Researcher: The target is a DUF2577 domain-containing protein: MLDIIKKASLGAVGSTNPVAFSYGTVTVAAPLQIQVDQRFILSGAALVLPESVMESKLEWDGREIVLRRGLEKGDRVLMVRMQGGQSYVVLDRLVDPV

The starting minibinder is: NNGAKRISKKEYFAIALEAAKGQSKKELILIVSAMTNRFIYIMNGGDPKYASDPKATRKLIRMLKKKSKGELMAMAELLFKMAQ

This is the structural model for those sequences.
Amino acid sequence: MLDIIKKASLGAVGSTNPVAFSYGTVTVAAPLQIQVDQRFILSGAALVLPESVMESKLEWDGREIVLRRGLEKGDRVLMVRMQGGQSYVVLDRLVDPV
Amino acid sequence: NNGAKRISKKEYFAIALEAAKGQSKKELILIVSAMTNRFIYIMNGGDPKYASDPKATRKLIRMLKKKSKGELMAMAELLFKMAQ
């Protein structure tokens, strides 16, 4: 009887850790660290980045032209927590209020 | 990127869309408003005067509350495509 209740509870917990949106703040740019909530910091392989949040450069006439800056300390980001909660995808950089 | 993983544009879109399908209307409003503000900022060349404004954001949210969940989902899908 207790085992059935524990199994149902564990199943409910597992099934309730779905893909979900979250917000983060870049606390360190290199190496990249993003704080989700005030206590939860992500780094390394826990972070999944699309090209749109990475630095993009163009080389022209011996010069380097930055087309898009990478993530910087203080940037706020929209994220997706992947199922299981082990990986977070950075979807986009947010615009701060004026 | 220091060990961070990379994803393709197709993977980005699939992940974002699937995540949005699981959200409530209230959550979709917040996501759509944030991405709309980002899009407007980019469309204006990253001019700081087009950075998000709390008053304009409240007006946008008020407008989005009038939309159905299905309409908000369609808007989110478009914004995810444009973010690529």

Modeller: Every structure and effect on binding here is a model's prediction, a plausible guess rather than a measurement.

Researcher: What does R38K do, in the binder's second helix?

Modeller: It is predicted to be strongly beneficial, so this variant becomes the template for further swaps. Both side chains form a salt bridge with target D92 and pack on V95, but arginine also sits near the target's positive R93. Lysine avoids that approach, which probably eases repulsion.

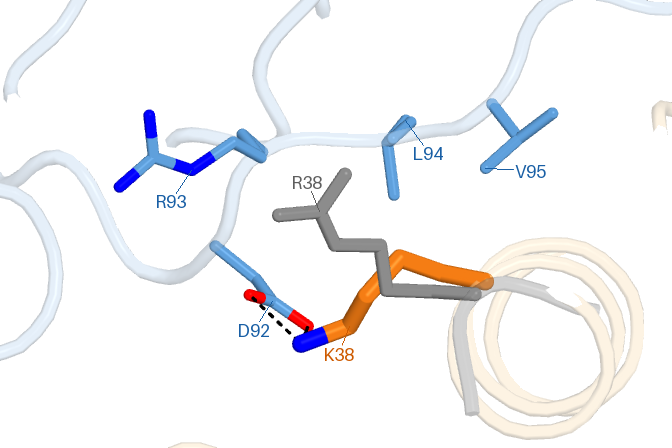
R38K beside target D92, R93, L94 and V95, with the old side chain gray, the new one orange and target residues blue. In every panel, a dashed line is a polar contact in that particular model; only those that persist from model to model count as bonds in the text.

Researcher: And N2D with G3K, in the opening loop?

Modeller: The pair is predicted to be neutral, and the template stands. Position 2 gives up its faint touch on target P31 and G44. Position 3 trades a backbone hydrogen bond with target A45 for packing on G44.

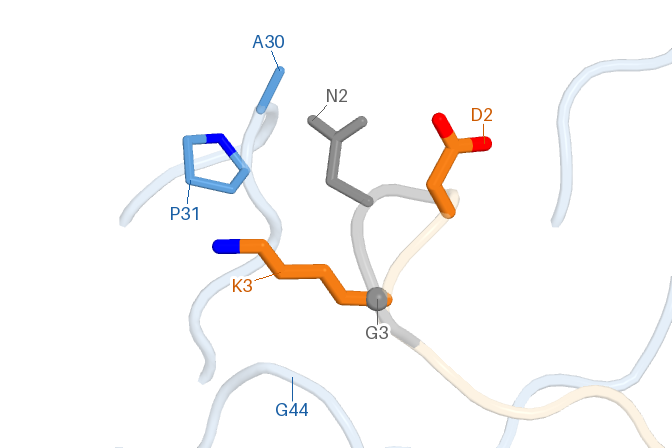
N2D and G3K near target A30, P31 and G44.

Researcher: What about N37T, in helix 2?

Modeller: No real change is predicted. Asparagine and threonine both just graze target V95.

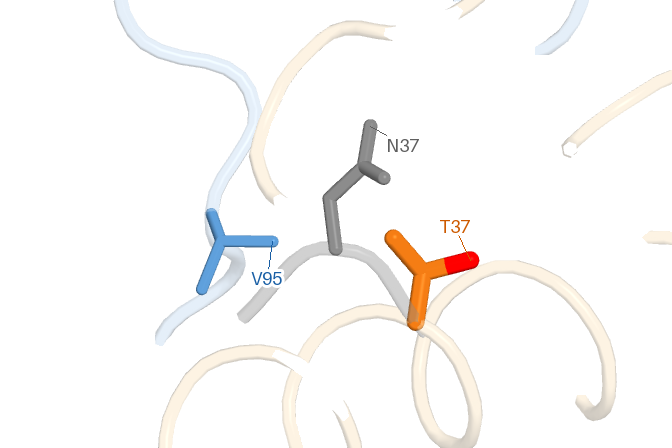
N37T near target V95.

Researcher: How does A16W fare, in helix 1?

Modeller: It is predicted to be severely deleterious. Alanine packs on target L91, whereas the tryptophan variant has no reliable placement. The large ring probably cannot fit where a methyl group does.

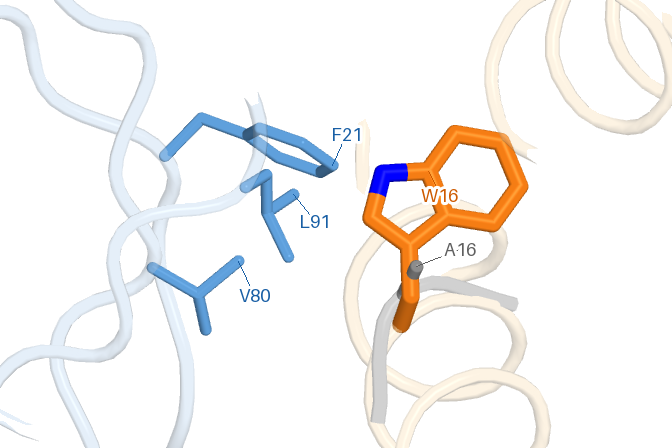
A16W, laid onto the earlier design's pose, with target F21, V80 and L91.

Researcher: And I31T, in helix 2?

Modeller: Strongly deleterious, by prediction. Isoleucine lies against target F21, and with threonine the model cannot dock the binder confidently. A smaller, polar side chain is likely a poor partner for that aromatic ring.

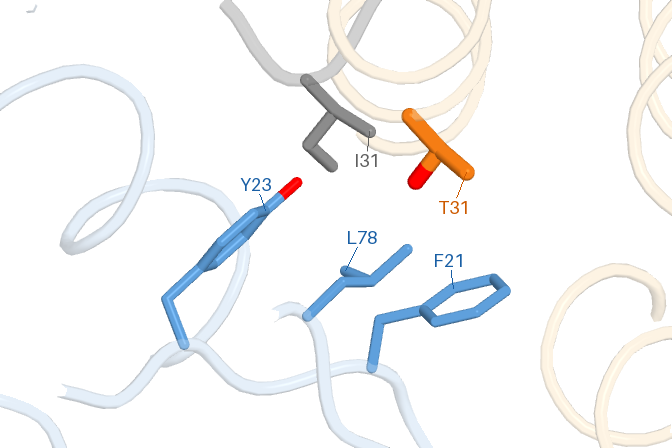
I31T with target F21, Y23 and L78.

Researcher: What does N2A do?

Modeller: It is predicted to be neutral. Asparagine brushes target P31 and G44, and alanine only G44. This end of the binder seems to contribute little.

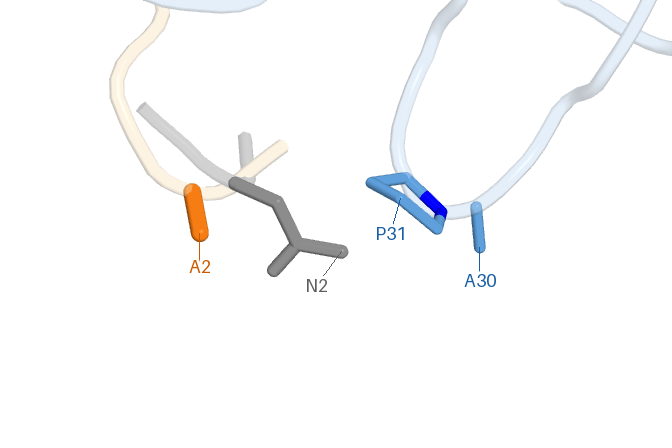
N2A near target A30 and P31.

Researcher: What about E11H with Y12F, in helix 1?

Modeller: Together they are predicted to be highly deleterious, leaving the docking uncertain. Binder E11 has no stable target contact, but Y12 packs on target P50 and L91 and hydrogen-bonds to the L91 backbone. Phenylalanine lacks the hydroxyl for that bond, a plausible cause, though the swaps are not separated.

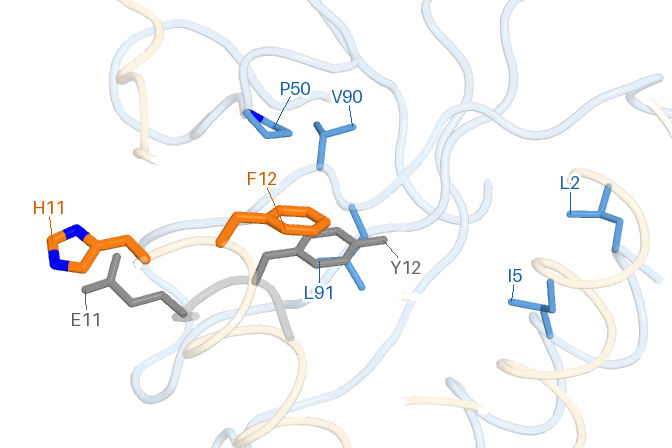
E11H and Y12F with target L2, I5, P50, V90 and L91.

Researcher: And F80I, in helix 4?

Modeller: The predicted effect is strongly deleterious. The binder's phenylalanine packs on target F21, and no dependable pose emerges with isoleucine. Losing the ring may weaken that contact or the binder's own core.

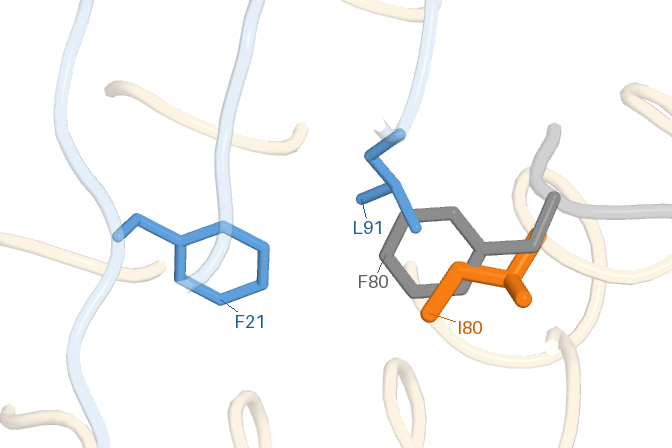
F80I with target F21 and L91.

Researcher: How about A51Q, in the loop after helix 2?

Modeller: That is predicted to be neutral. Glutamine packs on target V95, which alanine hardly reaches, but the added contact brings no evident gain.

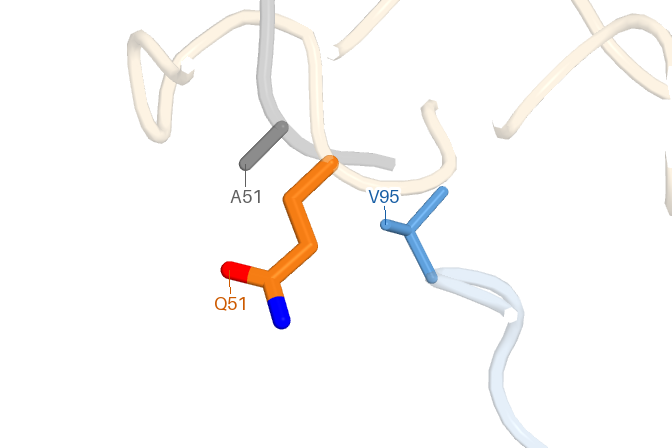
A51Q near target V95.

Researcher: What happens with I15F and M35L?

Modeller: This variant is predicted to be severely deleterious and has no trustworthy pose. In the template, I15 in helix 1 packs on target V80, M82 and V89, and M35 in helix 2 on target L78 and D92. Both swaps stay hydrophobic, so shape may be the problem, but either could be responsible.

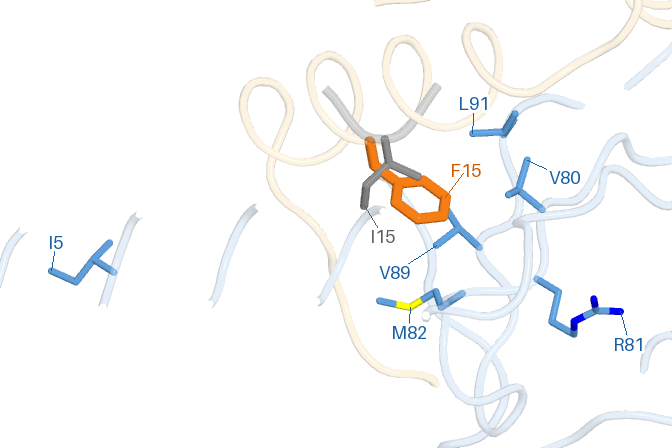
I15F with target I5, V80, R81, M82, V89 and L91.

Researcher: And E11I?

Modeller: It is predicted to be beneficial and joins K38 in the template. Neither side chain holds a steady target contact, so direct contacts do not explain it. The pose shifts: binder I7 gains packing on target L49 and V89, and binder E18 on V19. Meanwhile, binder I15, A19 and A34 lose target V89, F21 and L94, respectively.

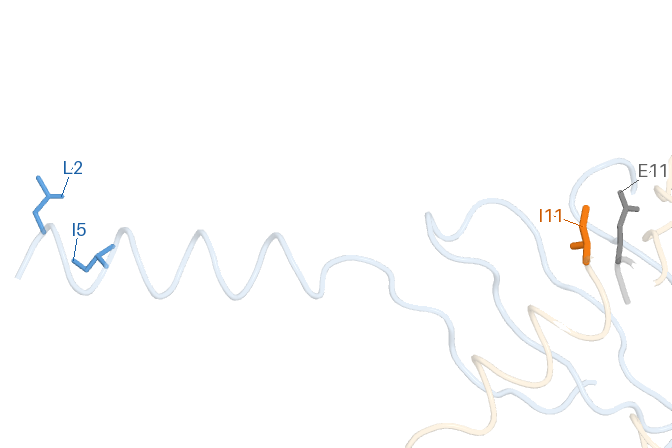
E11I with target L2 and I5.

Researcher: What about K5Q with I7L, in the opening loop?

Modeller: The prediction is deleterious, so the template stays. Backbone hydrogen bonds to target L47 and L49 survive, and glutamine adds a bond to the target's A45 backbone. However, isoleucine packs on target V48, L49, P50 and V89, while leucine keeps only V48. That thinner packing may be the cost, though neither swap appears alone.

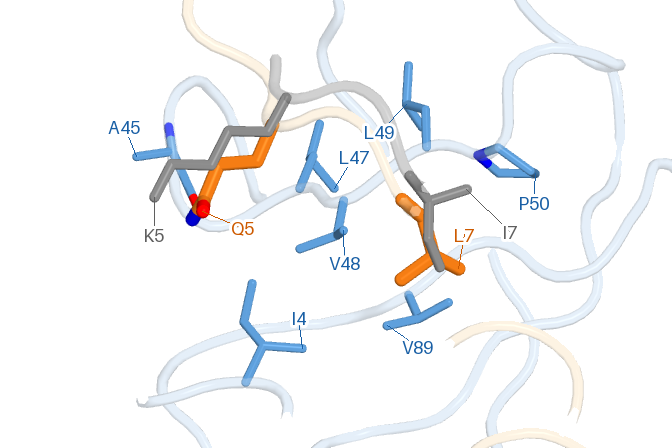
K5Q and I7L with target I4, A45, L47, V48, L49, P50 and V89.

Researcher: And R6T with Y12F?

Modeller: They are predicted to be strongly deleterious, and the binder's placement becomes unreliable. In the opening loop, R6 forms a salt bridge with target E51 and packs on M54. Threonine cannot supply that charge, and phenylalanine again removes the hydroxyl that bonds to target L91. Either loss could matter.

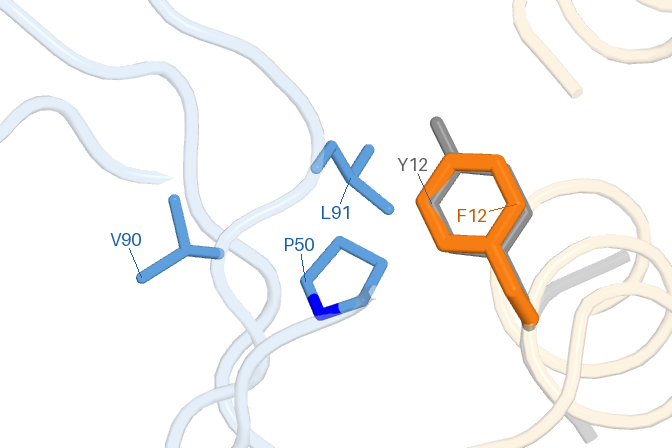
Y12F with target P50, V90 and L91.

Researcher: How do Q23R and K38F fare?

Modeller: The pair is predicted to be beneficial, and both enter the template. In the loop after helix 1, glutamine only skims target F21, while arginine packs on it and hydrogen-bonds to the target's V19 backbone. By now K38 has no salt bridge and just packs on target P50, so phenylalanine sacrifices no charge pair and also reaches target S52. The credit cannot be divided between them.

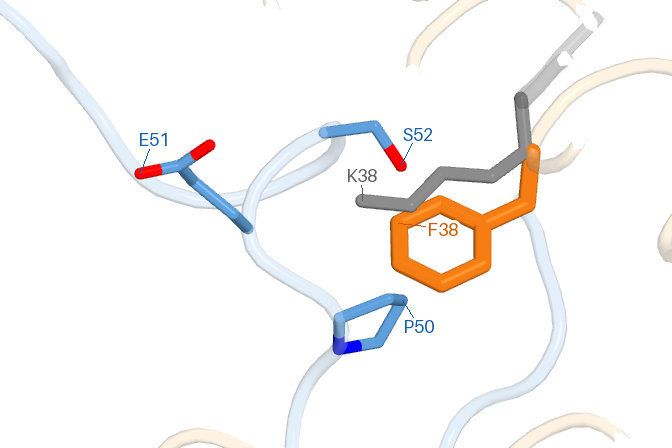
K38F with target P50, E51 and S52.

Researcher: What about A34I, in helix 2?

Modeller: It is predicted to be highly deleterious. Isoleucine keeps alanine's packing on target L91 and D92 and adds L78, but its neighbours suffer: binder L30 leaves target L94, and binder N37 loses its hydrogen bond to target D92. The extra bulk probably nudges the helix out of place.

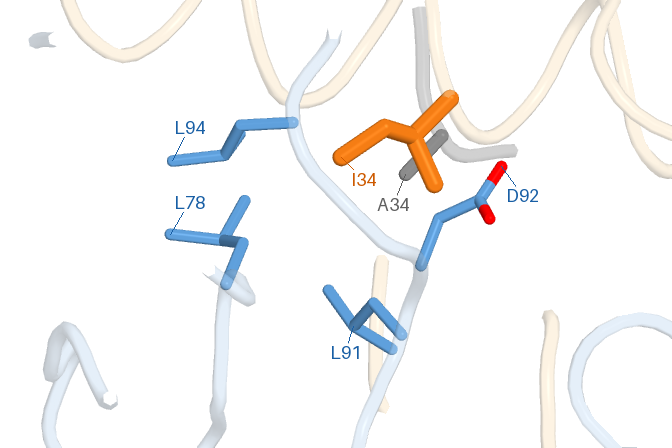
A34I with target L78, L91, D92 and L94.

Researcher: And P54L, in helix 3?

Modeller: Neutral is the prediction. Leucine packs on target V95, which proline only grazes. As at binder position 51, more contact there makes little difference.

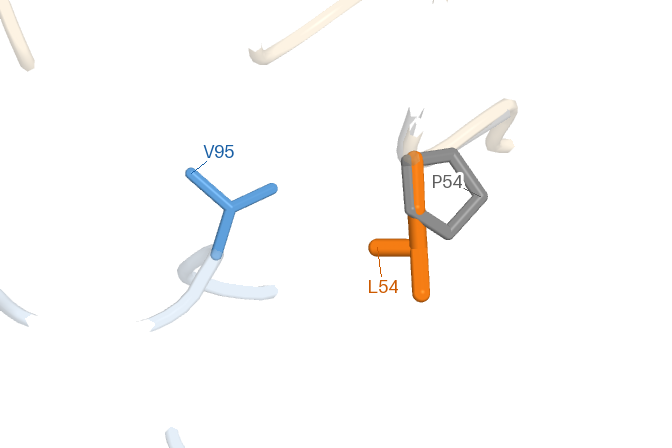
P54L near target V95.

Researcher: What does Y12M do?

Modeller: A strongly deleterious effect is predicted. Methionine still packs on target P50 and L91, but the hydrogen bond to the L91 backbone disappears, as does the one from binder S52 to target R93. This single swap shows that the predictions depend on tyrosine here. Together with the Y12F variants, it points to the hydroxyl, although the ring may also count.

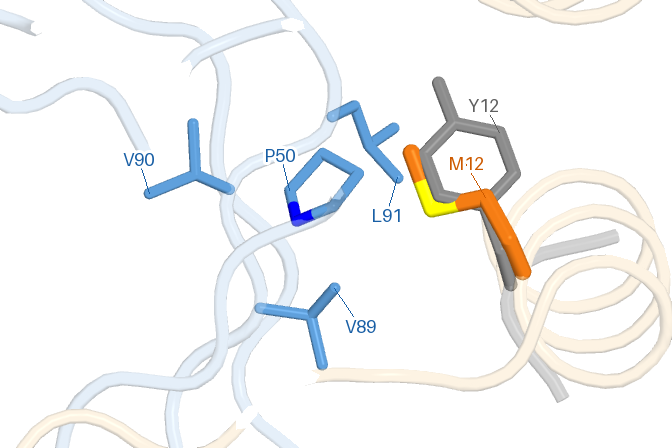
Y12M with target P50, V89, V90 and L91.

Researcher: Which design is best overall?

Modeller: The template carrying E11I, Q23R and R38F, the last by way of lysine. It is predicted to be far better than the start, with a confidently modelled interface: NNGAKRISKKIYFAIALEAAKGRSKKELILIVSAMTNFFIYIMNGGDPKYASDPKATRKLIRMLKKKSKGELMAMAELLFKMAQ

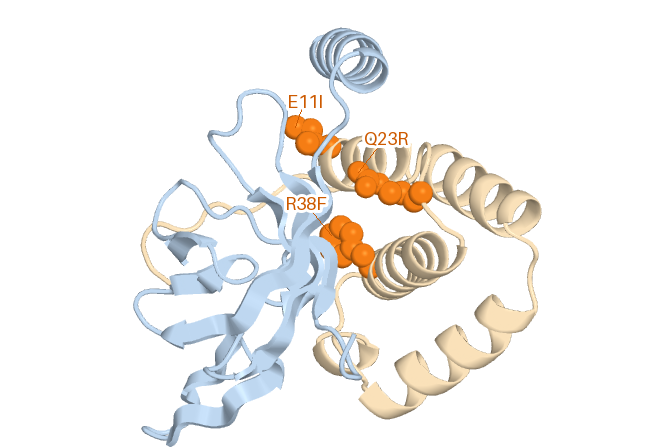
The final complex, with the target pale blue, the binder pale orange and side chains that differ from the start as orange spheres.

Researcher: What does this target want from a binder?

Modeller: The predictions favor an opening loop whose backbone pairs with target L47 and L49, followed by helices covering the hydrophobic surface around target F21, P50, V80 and L91. They favor tyrosine at binder position 12, small alanines at 16 and 34, isoleucine at 31 against target F21, and phenylalanine at 80. Binder R6 facing target E51, and the snugly packed I7 and I15, also look worth keeping, though the evidence comes from paired swaps.

Isoleucine is preferred to glutamate at binder position 11, for unclear reasons, and arginine at 23 is favored jointly with phenylalanine at 38. Binder positions 2, 3, 37, 51 and 54 tolerate the swaps tried, and extra packing on target V95 earns little. The predictions argue against arginine at 38 near target R93, bulk at 16 or 34, a small polar residue at 31, and losing the tyrosine that bonds to the target's L91 backbone.